Reading an antibody interface on an acetyltransferase

The target is an acetyltransferase from a marine sediment metagenome, and the sequence used may be just one domain of the protein. The site spans several strands and their neighbouring loops, with hydrophobic side chains lying among acidic ones. The binder is an antibody Fv, numbered sequentially along each chain. All structures and binding effects here, however plausible, are computed predictions and have not been measured.

Target sequence: MHNDVDGVKQSGHVEIESVGFLPQIGDNVKFCGFNNQKLTLIIGNNVQIEDDVRIVGGGIVTLSDNITLHNHVSILGRGDCFIGTNTWVAQYTSLDCEGGLEIGNDCCIGYNCQIWSHVCRVPYLENMRFHGRAKTVLKDRVWLQGGLITINPGVIIGEDCVIFSQSVVNHNTLPKKVYGGIPAKLIEKFDSPYNE

Starting antibody: VH: QVQLVQSGAEVKKPGSSVKVSCRASGGSFIVRAISWVRQAPGQGLEWMGGILPKLGATHYAQKFQGRVTITADASTSTAYMELSSLRSEDTAVYYCARMRYYYSDSSKLLHSAIAYWGQGTLVTVSS VL: AIRMTQSPSSVSASVGDRVTITCRASQSIYNGLAWYQQKPGKAPKLLIYSASILQSGVPSRFSGSGSGTDFTLTISSLQPEDFATYYCQQGFTYPPTFGPGTKVDIK

Structure prediction before any mutation:
């Protein structure tokens, strides 16, 4: 798929809306609707989409002003995805919007993170069949520090939070706090070795 | 079937303001960018600005910066263009329009065209 | 802002004629060009975008070509309903700008 704009291919079912003309789009970028579903891509001003980014969906994906999607970022799923102003998403991060995903303004999303909004239980392990969809929310000024962070479906990360590298966040956070670990736990202010 | 229906013709005095409405139907209003383009009598077309209702983001041509305000009301699926400090040279037909964006592999940028137009609203500025 | 020019400013032609209209941009706009038809008292109608891609519902007698700075709209066999003014528009950079128009009169 060379590009997903009108007139390139049939049934790509991608509509793009913008007030500006200036997203910078790298090589091998793919915008694609799921079969028989339409991807609506809303792009604000000064958006940068680097090489090998993929946006494959069936809902509304909104990229606010001054967003950077670094190379190999993917946004996948049939629900809606919203990314707020001045947020950047580092290389190789996967954004699952099947259950809905909202990322606020001024967020920094680290390298190779996985932000989930759904889970498919493996039936043979539990003899259960369900697709758990739950909207995941990162409030404003959230920092997924470094990278390799997993956010479970339905988690709400409060504003001004920092999540340390390699954490798995499986519960909502308080705002203005630091979390880390597997599973992520509240980390008090780091001890100062200088103050006894 | 996308339709853009504008408010009726207006006659205004110099120095006043005009507010033209554009009601959209046949699709989700909140996700569709709306632009405004004018055409003075016997003249060509001039893009004024636009709005992306979901984001509230606006963009104005430099010529109109400071005099034009574009807004949207999702509850009525209506966009508005208000032009202040009117002069006789602002006499024109004002169109609301929906943009079409497409990716150009040669430039690596999104390019635009105007896919759908309202019927136009004549604004006459005379003393 | 990118300045657009068109040539000729007007043309008179007979039904069945091949009509060619040119558009020039003040700098390269790659393939970021659209063509519009406007009949008196009506809003413009999009004919071609991306320099050469025909808008849905537009007759195949219309075609566009060119890239960079020089572009052409061609009507292969003029029909009575093609009496109109034709505008080019660059959509490459902000703000979009239009050519001054070419009036096509049917003899």
């Amino acid at each position: 798929m060379h590009n997903d704009v009108d007139g390139v291919k049939q049934s790509g079912h991608v509509e793009i809306e913008s007030v500006g003309f200036l997203p910078q789009i790298g090589d091998n970028v793919k915008f694609c609707g799921f079969n028989n579903q339409k991807l609506t891509l809303i792009i604000g001003n000064n958006v940068q989409i680097e090489d090998d980014v993929r946006i494959v969906g069936g809902g509304i994906v909104t990229l606010s002003d001054n967003i950077t999607l670094h190379n190999h970022v993917s946004i996948l799923g049939r629900g809606d995805c919203f990314i707020g102003t001045n947020t950047w998403v580092a290389q190789y991060t996967s954004l699952d919007c099947e259950g809905g995903l909202e990322i606020g303004n001024d967020c920094c999303i680290g390298y190779n993170c996985q932000i989930w909004s759904h889970v498919c239980r493996v039936p043979y392990l539990e003899n259960m069949r369900f697709h758990g969809r739950a909207k995941t929310v990162l409030k404003d000024r959230v920092w997924l520090q470094g990278g390799l962070i997993t956010i479970n479906p339905g988690v709400i990360i409060g504003e001004d939070c920092v999540i340390f590298s390699q954490s798995v966040v499986n519960h909502n956070t308080l705002p203005k706090k630091v979390y880390g670990g597997i599973p992520a736990k509240l980390i008090e202010k780091f001890d100062s070795p200088y103050n006894e | 079937q996308v339709q853009l229906v504008q408010s009726g013709a207006e006659v205004k005095k110099p120095g006043s303001s005009v507010k033209v409405s554009c009601r959209a139907s046949g699709g989700s209003f909140i996700v569709r960018a709306i632009s405004w383009v004018r055409q003075a009598p016997g003249q060509g077309l001039e893009w004024m600005g636009g709005i992306l209702p979901k984001l509230g983001a606006t963009h104005y041509a430099q010529k109109f910066q400071g005099r034009v305000t574009i807004t949207a009301d999702a509850s009525t699926s209506t966009a508005y263009m208000e032009l202040s400090s009117l002069r006789s040279e602002d006499t024109a037909v004002y169109y609301c329009a929906r943009m079409r964006y497409y990716y150009s592999d040669s430039s690596k940028l999104l390019h635009s065209a105007i896919a759908y137009w309202g019927q136009g609203t004549l604004v006459t500025v005379s003393s | 802002a990118i300045r657009m020019t068109q040539s000729p400013s007007s043309v008179s032609a007979s039904v069945g004629d091949r009509v060619t209209i040119t558009c020039r941009a003040s700098q390269s706009i790659y393939n970021g060009l659209a063509w519009y038809q406007q009949k008196p008292g009506k809003a413009p109608k999009l004919l071609i975008y991306s320099a050469s891609i025909l808008q849905s519902g537009v007759p195949s007698r219309f075609s566009g070509s060119g890239s960079g700075t020089d572009f052409t709209l061609t009507i292969s066999s003029l029909q009575p309903e093609d009496f109109a003014t034709y505008y080019c528009q660059q959509g490459f950079t902000y703000p979009p700008t239009f050519g001054p128009g070419t009036k096509v009169d049917i003899k």

At the start, heavy-chain V31, L52 and K54 gather around target I42, while heavy-chain R32 and R98 form salt bridges to target E17. The long third heavy-chain loop reaches target I16, I25 and D27, and the light chain touches target F21. Each mutant is built on the best design so far, the incumbent, and compared with it.

Our calculations indicate that heavy-chain L52->V/Y103->W strongly disfavors complex formation. In the incumbent, L52 rests on target I42, and Y103 lies against target N3, V5 and I25. The mutant cannot be placed reliably, so its contacts are unknown. Valine may fall short, or tryptophan may be too bulky.

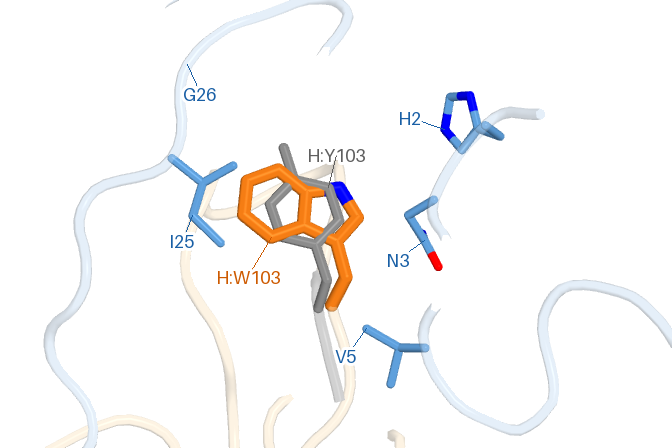
Heavy-chain Y103->W is overlaid on the earlier pose near target N3, V5 and I25, with the old side chain gray, the new one orange and target residues blue. These views use one predicted model apiece and draw its polar contacts as dashes; the description keeps to bonds found in a majority of the models.

For heavy-chain H59->L, the predicted affinity declines sharply. The histidine lies against target V19 and hydrogen-bonds to its backbone and to target N45. No dependable pose emerges with leucine, whose side chain cannot make hydrogen bonds. A compact polar ring probably suits this spot better.

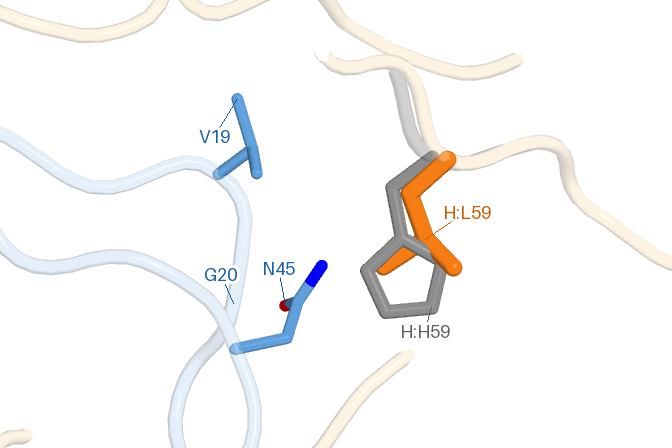
Heavy-chain H59->L is overlaid on the earlier pose beside target V19, G20 and N45.

If heavy-chain K108->R/L110->I is tested, it should come out ahead of the incumbent. Arginine keeps the salt bridge to target D27 and also lies against that residue, though lysine's backbone hydrogen bond to target I25 disappears. Isoleucine retains target I16 and I25 and trades P23 for L22. The pose shifts: heavy-chain Y103 now reaches target F31 and the V29 backbone, while heavy-chain V31 and L55 leave target T40 and F82, respectively. The gain may reflect this reseating, and neither change can be credited alone. Both carry forward.

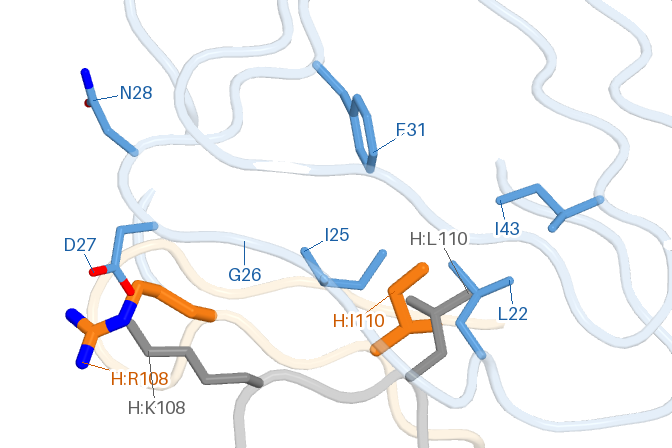
Heavy-chain K108->R/L110->I is shown with target L22, I25 and D27.

Scoring heavy-chain V31->I suggests better binding. Both side chains touch target I42, and the only new contact is heavy-chain R32 settling against target E17. Isoleucine's extra carbon may fill the hydrophobic patch more snugly, although the contacts say little about why. This mutant becomes the incumbent.

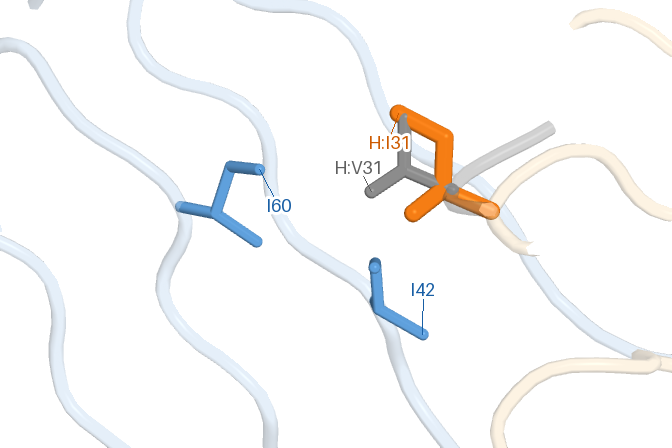
Heavy-chain V31->I is shown beside target I42 and I60.

Heavy-chain M99->Y/Y103->E is expected to weaken binding greatly. M99 only grazes target E17, whereas Y103 holds target F31 and the V29 backbone. The mutant has no trustworthy pose. Replacing an aromatic ring with a carboxylate could cost that packing, but the larger residue at heavy-chain 99 might also disturb the loop.

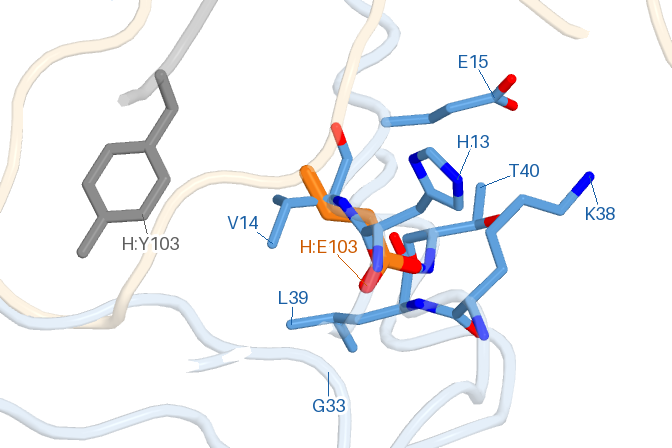
Heavy-chain Y103->E is overlaid on the earlier pose, with target H13, E15 and K38 among the residues drawn.

By our calculations, heavy-chain L52->N/R98->K works strongly against complex formation. L52 now touches both target V19 and I42, and R98 pairs with target E17. Again the complex cannot be modelled with confidence. Asparagine is a polar substitute in a greasy spot, and lysine keeps arginine's charge without its forked hydrogen-bonding group. Either could matter.

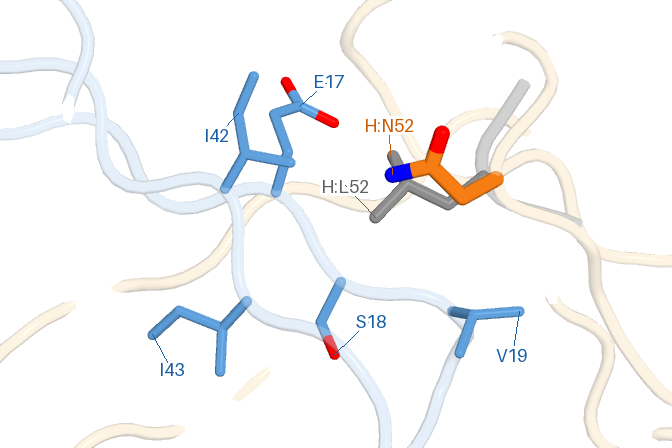
Heavy-chain L52->N is overlaid on the earlier pose near target E17, V19 and I42.

With heavy-chain A57->S/light-chain Y30->K, the computed affinity improves. Alanine merely brushes target V19, N45 and D65, while serine hydrogen-bonds to D65. Light-chain position 30 makes no consistent contact before or after. A small hydroxyl meeting a carboxylate is the likelier explanation, though it is not tested alone. Both changes join the incumbent.

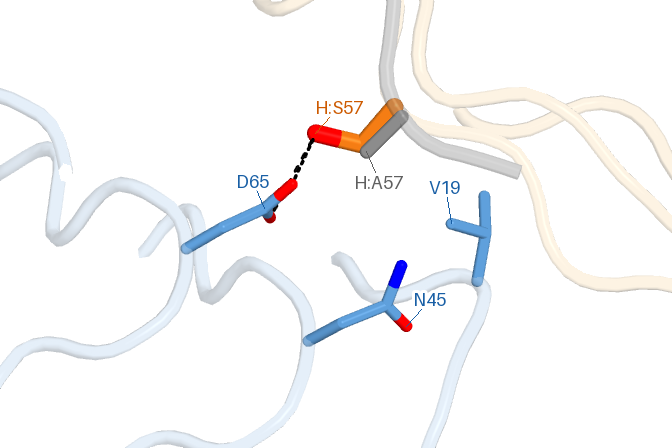
Heavy-chain A57->S is shown with target V19, N45 and D65.

Heavy-chain L52->S should finish far behind the incumbent in predicted binding. Serine loses leucine's hold on target V19 and I42. Other contacts go too: the backbone hydrogen bonds from heavy-chain A33 to target E17 and from heavy-chain T58 to target N45, and the packing of heavy-chain L55 on target T62. This single change suggests that leucine's hydrophobic bulk seats the surrounding loops, which also fits the mutants carrying valine or asparagine here.

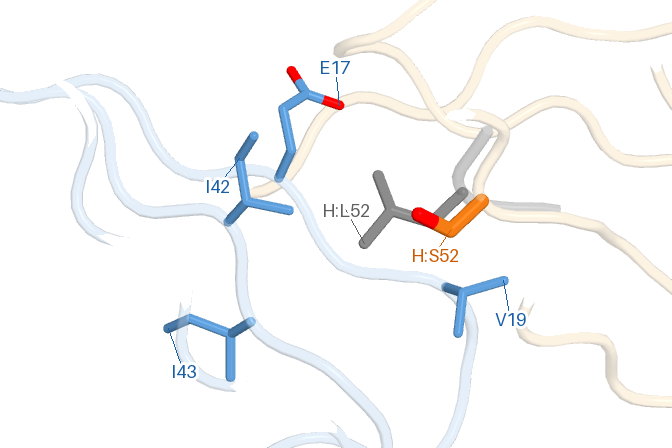
Heavy-chain L52->S is shown near target E17, V19 and I42.

Scoring heavy-chain G56->D/Y102->V points to poorer binding. Position 56 has no lasting target contact in either form, and valine gives up only tyrosine's faint touch on target Q10. The heavy-chain T58 backbone, however, lets go of target N45. Glycine may allow a loop shape that aspartate strains, but the paired changes leave this uncertain.

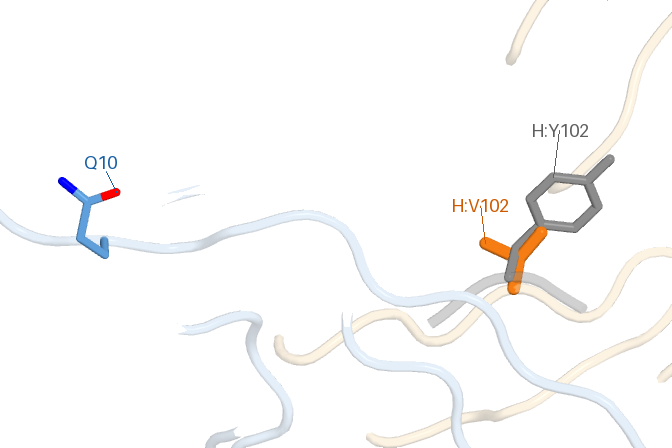
Heavy-chain Y102->V is shown near target Q10.

Heavy-chain K54->R/D105->S is expected to leave binding about as it is. Arginine keeps lysine's contact with target I42 but loses T62. Position 105 stays peripheral, skimming target V8 instead of V29 and K30. Heavy-chain L52 gains contact with target E17, and heavy-chain L55 with target F82. These small exchanges may cancel, and the incumbent stays.

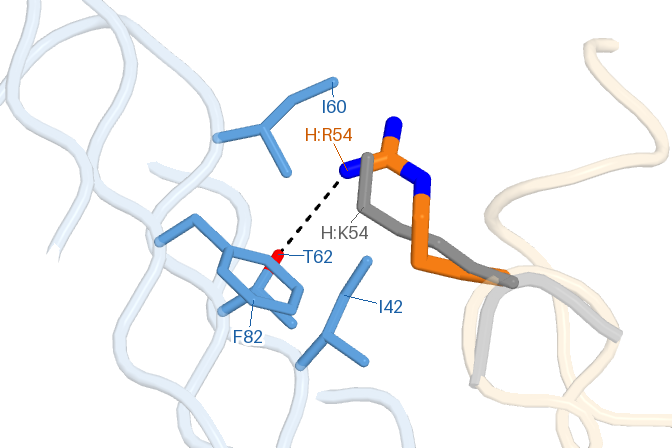
Heavy-chain K54->R is shown among target I42, I60, T62 and F82.

Our calculations indicate that heavy-chain S57->Y strongly disfavors the complex. In place of serine's hydrogen bond, tyrosine lies against target G44 and D65 and bonds to the D65 backbone. Heavy-chain Y103 also picks up target I25. Yet heavy-chain L55, T58 and H59 lose target S64, N45 and F21, respectively. The large ring seems to win its own contacts by displacing its neighbours.

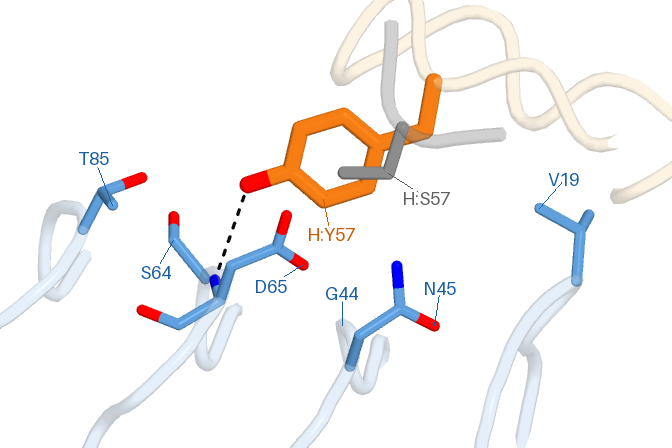
Heavy-chain S57->Y is shown with target G44, N45, S64 and D65.

For heavy-chain S107->E/light-chain Q55->E, the modelled affinity holds roughly steady. Neither position engages the target consistently, before or after, which probably explains why the added negative charge is tolerated. Neither change is kept.

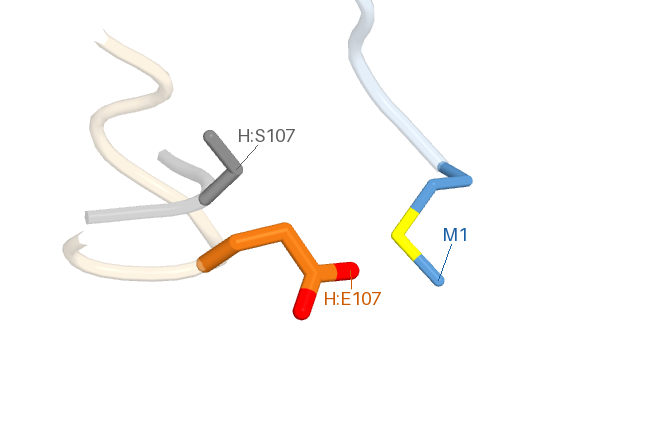
Heavy-chain S107->E is shown with target M1.

If heavy-chain I51->Y/H59->W is tested, it should come out behind the incumbent. Position 51 loses a marginal contact with target V19, and tryptophan sits on target G20 where histidine held V19 and F21. The pose moves, separating heavy-chain A33 from target E17 and heavy-chain Y101 from target L22. Either larger ring could be responsible.

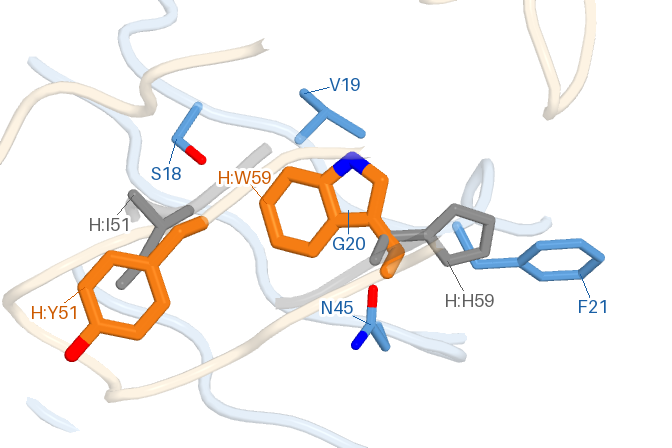
Heavy-chain I51->Y/H59->W is shown near target V19, G20 and F21.

Scoring heavy-chain L55->D/Y101->E suggests much poorer binding. L55 rests on target T62 and S64, and Y101 spreads across target I16, E17, S18 and L22. The mutant yields no credible pose. Both changes replace a packing side chain with an acid on an already acidic surface, so lost packing and repulsion are both plausible.

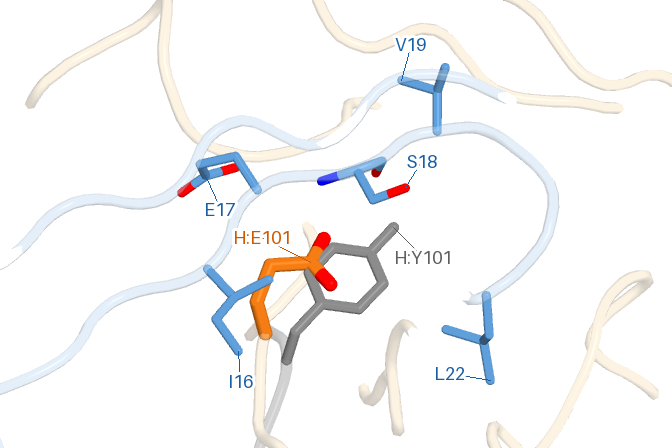
Heavy-chain Y101->E is overlaid on the earlier pose beside target I16, E17, S18 and L22.

Heavy-chain K54->R/T58->V is expected to weaken binding. As before, arginine keeps target I42 and drops T62, while heavy-chain L55 gains target F82. Valine only grazes target N45, without the backbone hydrogen bond, and heavy-chain H59 leaves target F21. Since K54->R appeared in a neutral mutant, suspicion falls on T58->V. Valine has the same backbone groups as threonine, so any effect probably comes through loop shape.

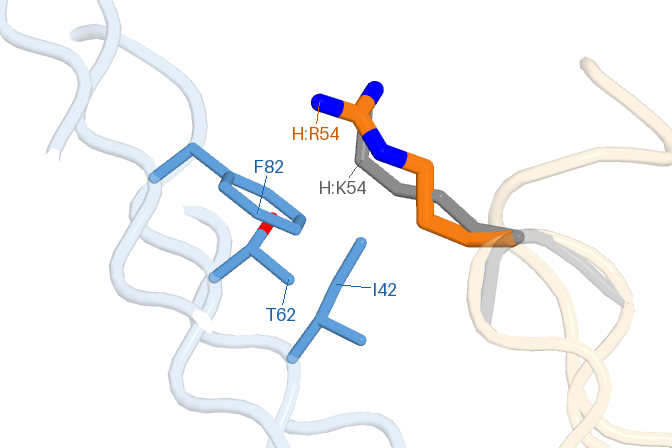
Heavy-chain K54->R is shown beside target I42, T62 and F82.

Our calculations indicate that heavy-chain L55->R strongly disfavors complex formation. Leucine fits against target T62 and S64, but with arginine no reliable pose is found. Together with the mutant carrying aspartate here, this suggests that the spot prefers a moderately sized, uncharged side chain.

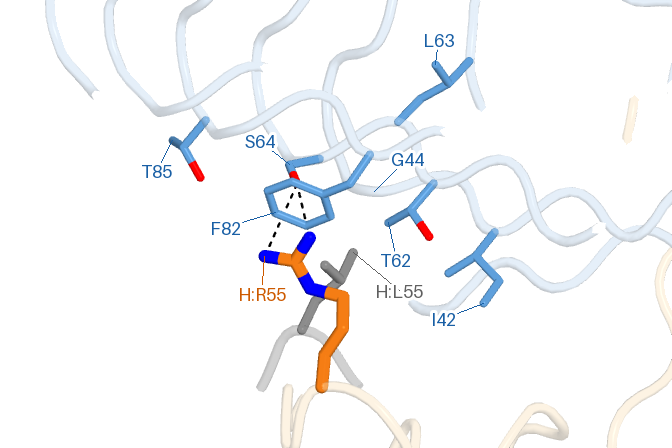
Heavy-chain L55->R is overlaid on the earlier pose near target T62, S64 and F82.

The best design overall carries heavy-chain V31->I/A57->S/K108->R/L110->I and light-chain Y30->K. It is predicted to bind far better than the starting antibody, with moderate confidence in the modelled interface.

Final antibody: VH: QVQLVQSGAEVKKPGSSVKVSCRASGGSFIIRAISWVRQAPGQGLEWMGGILPKLGSTHYAQKFQGRVTITADASTSTAYMELSSLRSEDTAVYYCARMRYYYSDSSRLIHSAIAYWGQGTLVTVSS VL: AIRMTQSPSSVSASVGDRVTITCRASQSIKNGLAWYQQKPGKAPKLLIYSASILQSGVPSRFSGSGSGTDFTLTISSLQPEDFATYYCQQGFTYPPTFGPGTKVDIK

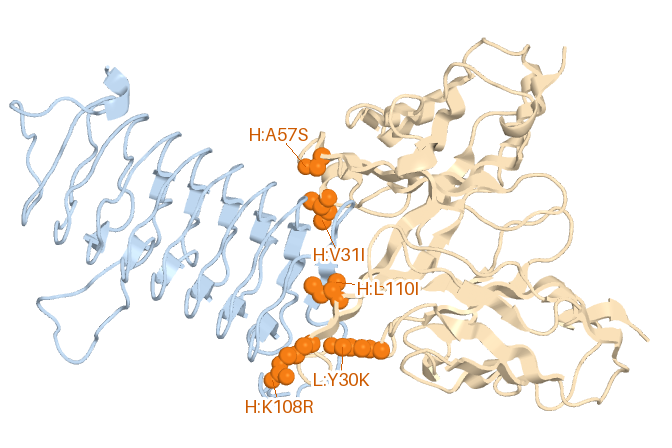
The whole final complex is shown with the target pale blue, the antibody pale orange and the side chains that differ from the start as orange spheres.

The predictions favor hydrophobic cover for the target's strands: heavy-chain I31 on target I42 and I60, heavy-chain L52 on target V19 and I42, and heavy-chain L55 on target T62 and S64. Around that patch, they favor a small hydroxyl at heavy-chain 57 for target D65, histidine at heavy-chain 59 against target V19 and F21, and a loop shape that keeps the heavy-chain T58 backbone bonded to target N45.

Less directly tested, the favored design meets target E15 and E17 with heavy-chain R32, E17 with heavy-chain R98, and D27 with heavy-chain R108, which ends up packing there without a salt bridge. Heavy-chain Y101, Y103 and I110 supply aromatic and branched side chains for target I16, L22, I25 and F31, and light-chain Y94 covers target G20 and F21. The predictions argue against smaller or polar residues at heavy-chain 52, charge at heavy-chain 55, a bulky ring at heavy-chain 57 and, more tentatively, acids in place of the tyrosines at heavy-chain 101 and 103.